Designing an antibody against endonuclease III

The target is endonuclease III from Actinomycetes, possibly a single domain of it. The site spans helices and loops around residues 22–25, 51–59 and 76–87. Every structure and binding effect described here is computed, not measured.

Target sequence: MAEIVEDRYKGDLRRLAIEAGRDPEKAAKLLREFPGIGPTGVDIFCREAQAIWPWLRPYVDDQVKKGAERLGLTSDTEKLASQVPEKDLARLTAALVRVARDKKLAEHLKAA

Starting antibody Fv: VH: EVQLVESGGGLVQPGGSLRLSCAASGFTIDDYSMSWVRQAPGKGLEWVSVIDDGGDTYYADSVKGRFTISRHNSKNTLYLQMNSLRAEDTAVYYCARPSAHRGVWGQGTTVTVSS VL: DIVMTQSPSFLSASVGDRVTITCRASQGVYGNRLAWYQQKPGKAPKLLIYAASKLQSGVPSRFSGSGSGTEFTLTISSLQPEDFATYYCQQYLNYYNWTFGQGTKLEIK

Structure prediction before any mutation:
């Protein structure tokens, strides 16, 4: 998923950030102008890009919230984001998406 | 405990320069974005500048080209270098670790720009 | 940039009164990322409400927030002596771009 998005927009990504004025709402709008990018694609892109683009933080989409709830964590964006150092937020959200997609992983992590 | 302590404020003439410091404790400064926010006497709050965890910097239009945000990670200290100061820069300057829920603010340091 | 306009700018009230402060944005506030702060003289601002309506931990339940889009309200249901302060609304687009209202000073009658 991340590799596909990166391949499609390679070379244009710095321009996207500049054109959006590092504004997450404008960036989402610009991303939706590209063929094949819908709301889910925007979430995938921004969730990952917040690792290197802090102006997207905190990016906590519905899949991340689902994963948090499965672990008994808060689904409040601000409370969830505050539980880790800011630079680790992209890593946290990636892990929670895996939990949202894998019920057995969620059960394992809660038992441990 | 997380704390931010500003220093370096004072009286300066228009056109002068001043450097503000913000000492952080209870966390590692380069793990977070760090901001300066100011408040002119009797006025509201105004965002000034931010430095992100990767070291990229951003400024309000009102200070762009005159102010420089920086940090010294081994000293765990944030700085604001203010050049070409104007009367409208007179304010209490707060450093902050941004977060709408768990943001941390210092107590502020006062800068007065006056003839 | 978004302009945040508070009303009233000044309010005089008595202990026990219900107080309402309004914040209007010049355009829709991203994700309802709207906060309310209380500030007393010589002190840094204190967060009361985030995400338009969510009460910050440790803040008394007499404080509440409501609204969406371009219009937001802070309500204090029964004013206490310690609530006399200046109140600010803030949009928080991200960690980078914050815009504050001009403030509402609440004084004892």
């Amino acid at each position: 998923m991340a590799e596909i998005v990166e391949d499609r927009y390679k070379g244009d990504l710095r321009r996207l950030a500049i054109e959006a004025g590092r504004d997450p709402e404008k960036a989402a709008k610009l991303l939706r102008e590209f063929p094949g990018i819908g709301p889910t694609g925007v979430d995938i892109f921004c969730r990952e890009a917040q690792a290197i683009w802090p102006w997207l933080r905190p990016y906590v989409d519905d899949q991340v919230k689902k994963g948090a709830e499965r672990l008994g964590l808060t689904s409040d964006t601000e409370k969830l984001a505050s539980q880790v150092p800011e630079k680790d937020l992209a890593r946290l959200t990636a892990a929670l998406v895996r939990v949202a997609r894998d019920k057995k992983l969620a059960e394992h992590l809660k038992a441990a | 405990e997380v704390q931010l302590v500003e220093s370096g404020g004072g009286l300066v003439q228009p056109g002068g320069s001043l450097r503000l410091s913000c000492a952080a404790s209870g966390f590692t400064i380069d793990d977070y974005s760090m901001s300066w926010v100011r408040q002119a006497p009797g006025k509201g709050l105004e965002w000034v500048s931010v430095i992100d965890d990767g070291g990229d910097t951003y400024y309000a239009d009102s200070v762009k080209g005159r102010f420089t945000i920086s940090r010294h990670n081994s000293k765990n200290t944030l700085y604001l270098q203010m050049n070409s100061l104007r009367a409208e820069d007179t304010a209490v300057y707060y450093c902050a670790r941004p977060s709408a829920h768990r943001g941390v603010w210092g107590q502020g340091t006062t800068v007065t720009v006056s003839s | 940039d978004i302009v945040m306009t508070q009303s009233p700018s000044f309010l005089s009230a008595s202990v026990g009164d219900r107080v309402t402060i309004t914040c209007r944005a010049s355009q829709g506030v991203y994700g309802n990322r709207l906060a309310w702060y209380q500030q007393k003289p010589g002190k840094a601002p204190k967060l009361l409400i985030y995400a338009a309506s969510k009460l910050q931990s440790g803040v008394p339940s007499r404080f509440s927030g409501s609204g969406s889009g371009t219009e937001f309200t802070l309500t204090i249901s029964s004013l206490q002596p310690e609530d006399f302060a200046t109140y600010y609304c803030q949009q928080y687009l991200n960690y980078y771009n914050w815009t504050f209202g001009q403030g509402t000073k609440l004084e004892i009658k």

HC and LC mark the antibody's heavy and light chains, each numbered sequentially; residues without a chain label belong to the target. Each variant is built on the running best and compared with it, beginning with the starting design.

1. What do HC Asp56Asn, Ser99Gln and Ala100Pro do together? Prediction: the modelled interface improves. In CDR-H3, HC Gln99 hydrogen-bonds to the Arg57 backbone, where serine had no stable contact, while HC Pro100 gives up alanine's contact with Glu78. HC 56 stays unengaged, and HC Arg102 gains backbone bonds to Ala81 and Val84. The new bonds may explain the gain, and all three mutations carry forward.

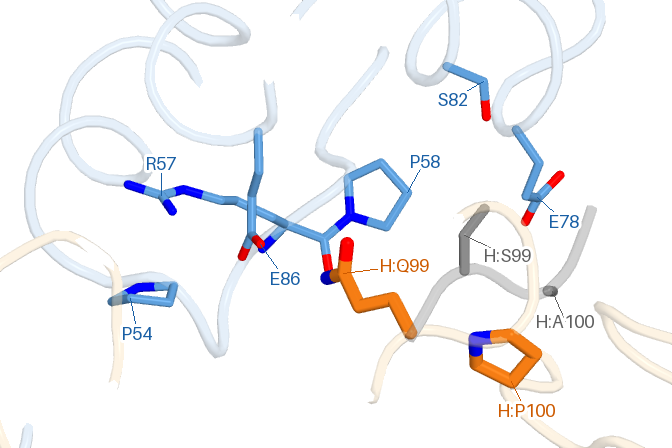
HC Ser99Gln and Ala100Pro near Arg57 and Glu78, with old side chains gray, new ones orange and target residues blue. Each close-up shows one of several predicted models, with close polar atoms joined by dashes; only those that persist from model to model count as bonds in the text.

2. How do LC Tyr30Lys and Tyr95Trp fare? Prediction: the modelled interface deteriorates sharply. In CDR-L1, lysine makes a salt bridge with Glu25 but loses tyrosine's contact with Pro24. In CDR-L3, tryptophan still lies against Pro54 and Trp55 but trades a hydrogen bond to Glu86 for one to the Pro54 backbone. The new bonds apparently do not repay the losses.

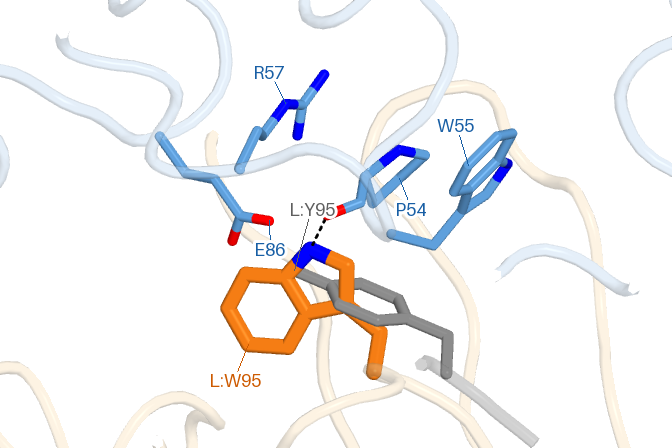
LC Tyr95Trp with Pro54, Trp55 and Glu86.

3. What follows from HC Ser33Ala and Gln99Ile? Prediction: the modelled interface deteriorates severely, leaving no reliable binding arrangement. HC Ser33, in CDR-H1, held Glu86 through both backbone and side chain, and HC Gln99 bonded to Arg57. Neither new side chain can hydrogen-bond, a plausible cause.

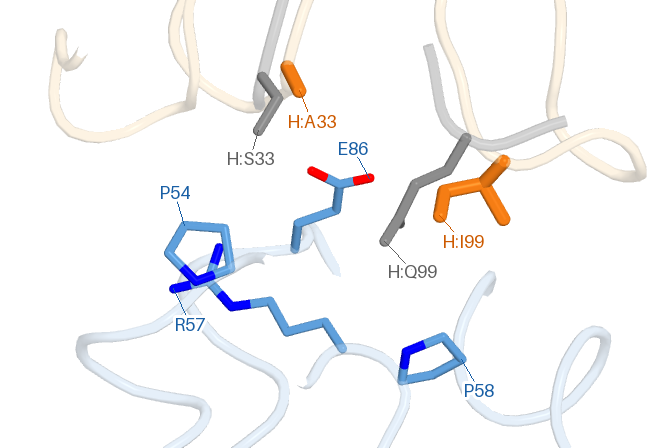
HC Ser33Ala and Gln99Ile with Arg57 and Glu86.

4. What happens with HC Asp31Trp, LC Tyr30Gln and LC Arg33Gly? Prediction: affinity falls steeply in the model, and the antibody cannot be placed with confidence. The mutations remove the HC Asp31 salt bridge to Lys87, the LC Tyr30 ring against Pro24 and Glu25, and the LC Arg33 bonds to the backbone of Trp55 through Arg57. Any of these could matter.

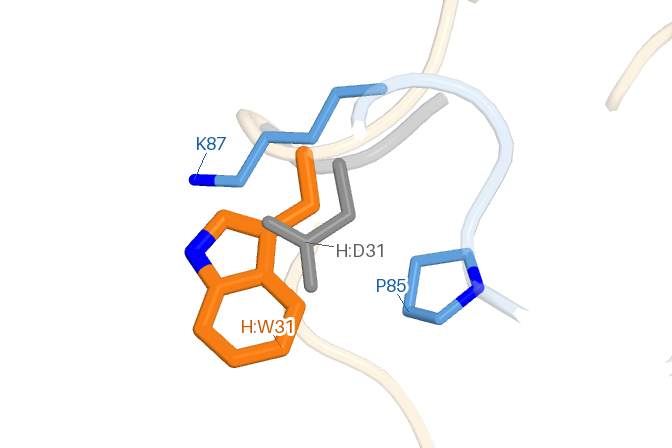
HC Asp31Trp with Pro85 and Lys87, the variant overlaid on the earlier design's pose.

5. And HC Asp52Asn with LC Tyr30Arg and Asn94Ile? Prediction: the modelled interface deteriorates greatly, and its geometry becomes uncertain. Previously, HC Asp52 rested on Pro54, LC Tyr30 covered Pro24 and Glu25, and LC Asn94 only grazed Gly21, Arg22 and Trp55. Without dependable new contacts, the cause stays open.

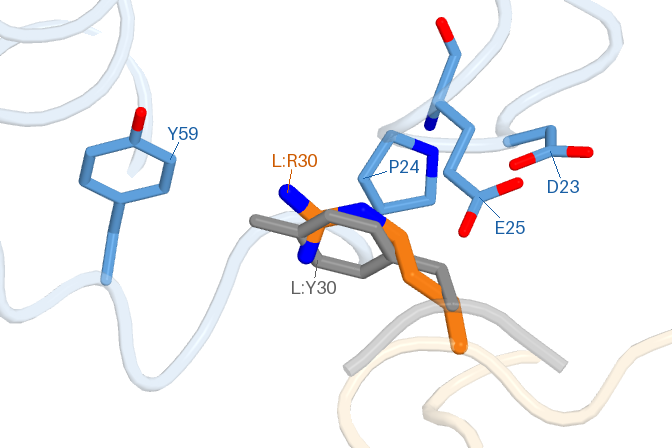
LC Tyr30Arg with Asp23, Pro24 and Glu25.

6. What if HC Tyr58Asp joins HC Ser33Ala and Gln99Ile? Prediction: a large deterioration of the modelled interface, again without a trustworthy pose. HC Tyr58, in CDR-H2, only brushed Arg22. An acid there does not rescue the other two mutations, which remove side chains bonded to Glu86 and Arg57.

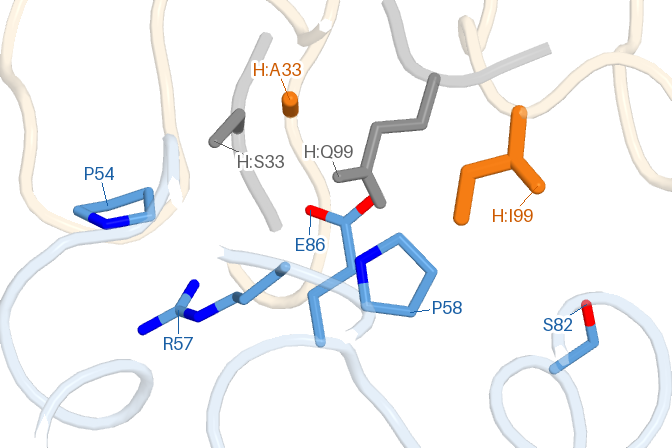
HC Gln99Ile and Ser33Ala with Arg57, Pro58 and Glu86.

7. What comes of HC Tyr32Phe and LC Lys54Tyr? Prediction: modelled affinity falls a long way, and no convincing complex emerges. HC Tyr32 lay against Pro85 and Glu86, and phenylalanine keeps its ring. LC Lys54, in CDR-L2, paired with Asp76 and Glu78, so losing its charge is a possible cause, though not isolated.

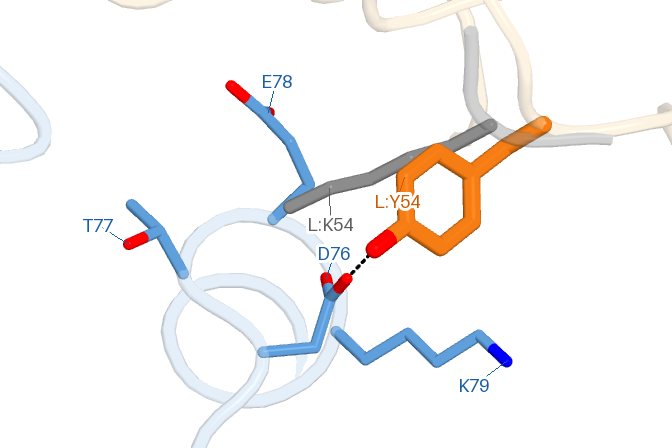
LC Lys54Tyr with Asp76 and Glu78.

8. How do HC Arg102Lys, LC Tyr30Ser and LC Tyr96Arg combine? Prediction: the modelled interface deteriorates markedly. HC Lys102 keeps none of arginine's contacts with Ala81, Val84 and Glu86. LC Ser30 bonds to Asp23 and Glu25 but leaves Pro24. LC Arg96 puts positive charge beside Arg22, where tyrosine had nestled, so repulsion may contribute.

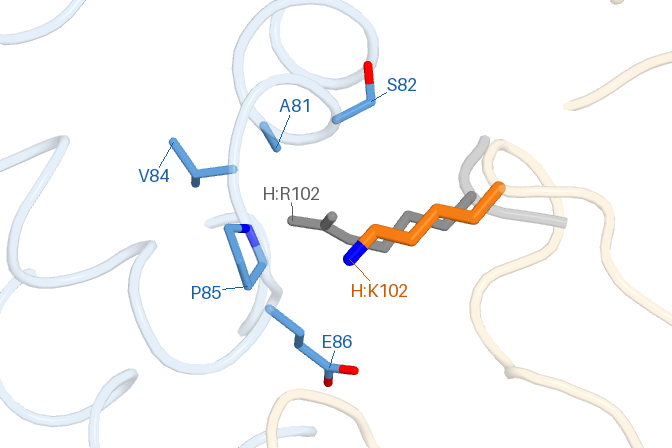
HC Arg102Lys with Ala81, Val84 and Glu86.

9. What about HC Asp30Glu and Ser33Arg? Prediction: there is a large fall in predicted affinity. HC 30 loses a faint contact with Lys87. HC Arg33 replaces serine's hydrogen bonds to Glu86 with a salt bridge, while HC Asp31 loses its backbone bond to that residue and HC Tyr32 its contact. Arginine's bulk may disturb the close fit of CDR-H1.

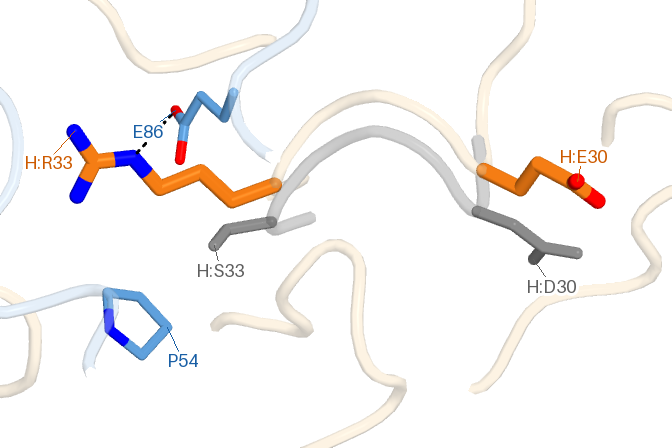
HC Ser33Arg and Asp30Glu with Pro54 and Glu86.

10. Where do HC Asp53Glu and LC Leu93Arg lead? Prediction: the modelled interface deteriorates substantially. HC Glu53 keeps the salt bridge to Arg57 and the like-charge approach to Glu86. LC Arg93 pairs with Asp23, which leucine only skimmed. However, HC Asp31 loses its backbone bond and packing with Lys87, and HC Tyr32 leaves Pro85. Perhaps the longer acid displaces CDR-H1.

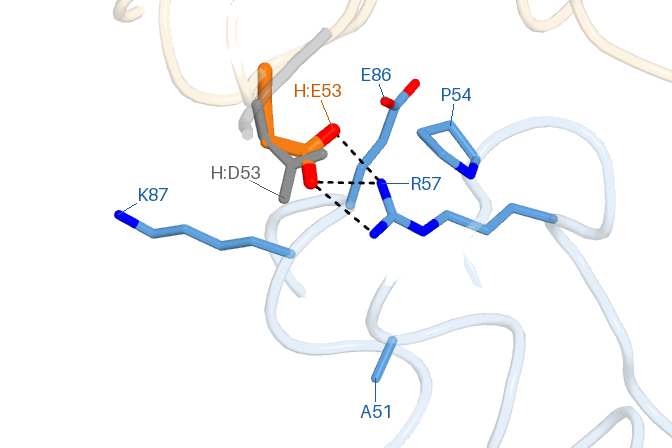
HC Asp53Glu with Arg57, Glu86 and Lys87.

11. What is the effect of LC Lys54Leu and Tyr95Leu? Prediction: modelled affinity falls heavily. LC Leu54 hardly reaches Asp76 and cannot form lysine's salt bridges to it and Glu78. LC Leu95 keeps Pro54 but loses Trp55 and the hydrogen bond to Glu86. These acidic residues probably prefer polar partners.

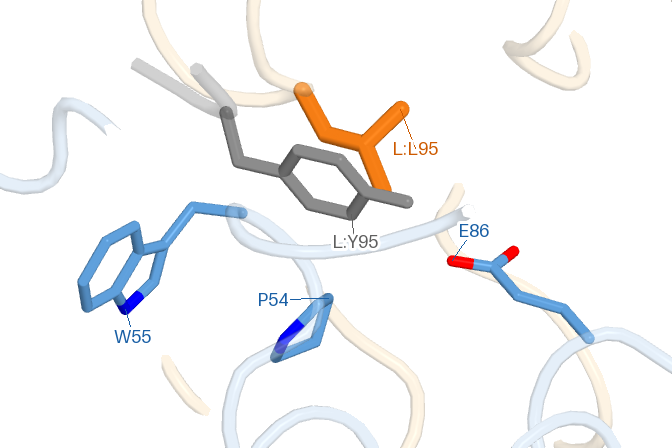
LC Tyr95Leu with Pro54, Trp55 and Glu86.

12. How does the design respond to HC Gly54Leu and Arg102Glu? Prediction: modelled affinity rises. In CDR-H2, leucine settles against Ile52 and Pro54, where glycine had no lasting contact. HC Glu102 rests on Ser82, giving up arginine's bonds to Ala81 and Val84, which thus appear dispensable. The added hydrophobic contact plausibly drives the gain, though it is not tested alone. Both mutations enter the running best.

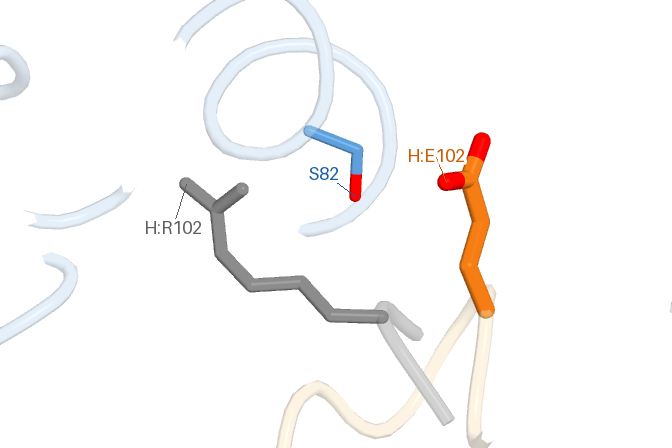
HC Arg102Glu with Ser82, the old binder overlaid on the new pose.

13. What do HC His101Asp and LC Lys54His bring? Prediction: modelled affinity is about unchanged. HC Asp101 keeps histidine's contacts with Glu78 and Lys79, adding a salt bridge to Lys79 and a hydrogen bond to Ser82. LC His54 reduces the salt bridge with Asp76 to a hydrogen bond. Gain and loss may cancel, and neither mutation is kept.

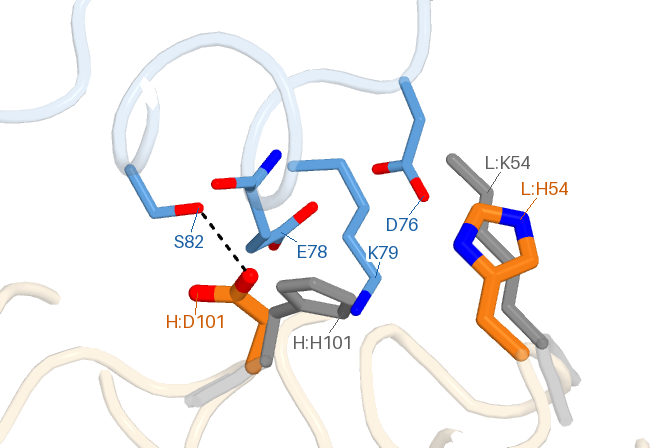
HC His101Asp and LC Lys54His with Asp76, Lys79 and Ser82.

14. What results from HC Asp52Ala and Tyr58Phe? Prediction: the modelled interface deteriorates. The small HC Ala52 scarcely meets Pro54, and HC Phe58 loses tyrosine's contact with Arg22. HC Leu54 also slips off Pro54, suggesting that CDR-H2 sits less snugly.

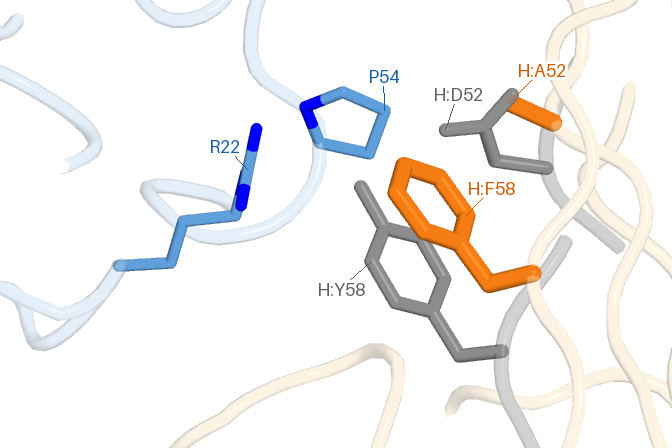
HC Asp52Ala and Tyr58Phe with Pro54 and Arg22.

15. How do HC Asp30Thr and LC Leu93Lys perform? Prediction: the modelled interface improves. HC 30 has no stable contact before or after. LC Lys93 keeps leucine's contact with Pro24 and adds salt bridges to Asp23 and Glu25, the likelier source of the gain. Arginine here reached only Asp23 in variant 10, alongside a different mutation. Both mutations carry forward.

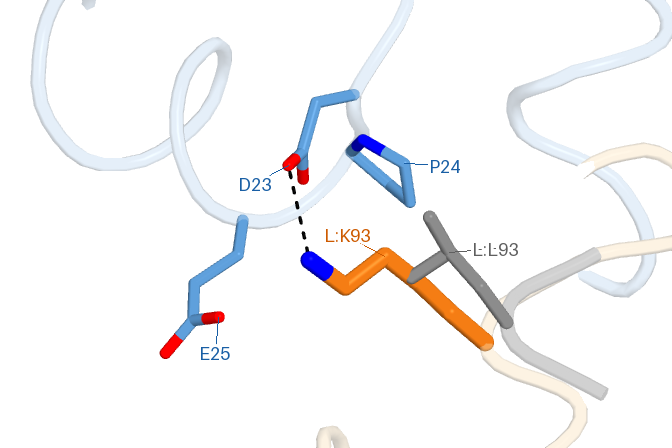
LC Leu93Lys with Asp23, Pro24 and Glu25.

16. What happens with HC Tyr58Asp and His101Glu? Prediction: modelled affinity holds roughly level. HC Asp58 loses tyrosine's hydrogen bond and packing with Arg22. HC Glu101 still touches Glu78 and Ser82 but lacks histidine's hydrogen bonds to them. New contacts from LC Tyr50 to Lys79 and LC Tyr92 to Glu78 may compensate. The running best stands.

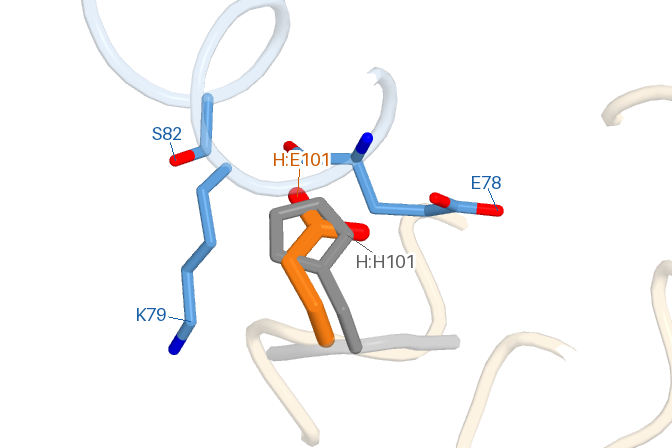
HC Tyr58Asp is paired with His101Glu; this view shows only HC His101Glu, with Glu78, Lys79 and Ser82.

Variant 15 is the overall best, with a confidently modelled interface and a large predicted improvement over the start. It carries HC Asp30Thr, Gly54Leu, Asp56Asn, Ser99Gln, Ala100Pro and Arg102Glu, plus LC Leu93Lys.

Final sequences: VH: EVQLVESGGGLVQPGGSLRLSCAASGFTITDYSMSWVRQAPGKGLEWVSVIDDLGNTYYADSVKGRFTISRHNSKNTLYLQMNSLRAEDTAVYYCARPQPHEGVWGQGTTVTVSS VL: DIVMTQSPSFLSASVGDRVTITCRASQGVYGNRLAWYQQKPGKAPKLLIYAASKLQSGVPSRFSGSGSGTEFTLTISSLQPEDFATYYCQQYKNYYNWTFGQGTKLEIK

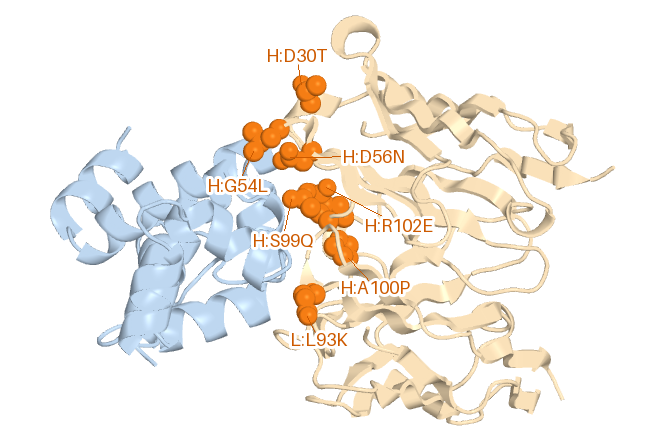
The whole final complex, with the target pale blue, the antibody pale orange and side chains that differ from the start as orange spheres.

What does this target want? Since mutations always came in groups, each preference is an inference. The predictions favor a close CDR-H1 fit along Pro85, Glu86 and Lys87: an acid at HC 31, an aromatic ring at HC 32 and a small hydrogen-bonding serine at HC 33. Nearby, they favor the short HC Asp53 opposite Arg57.

Around Ile52, Pro54, Trp55 and Pro58, they favor packing from HC Leu54, HC Asp52, LC Tyr95 and LC Tyr96, with LC Arg33 and LC Asn94 bonding to the target backbone. HC Gln99 belongs to an improving set, although its Arg57 bond does not persist in the final model.

At the acidic patches, they favor LC Lys93 facing Asp23 and Glu25, with LC Tyr30 over Pro24, and lysine or possibly histidine at LC 54 facing Asp76. HC 58 and HC 101 appear more tolerant.

The predictions argue against bulk at HC 33, positive charge beside Arg22, replacing polar partners with hydrophobic side chains, and gaining a salt bridge at the cost of the surrounding fit.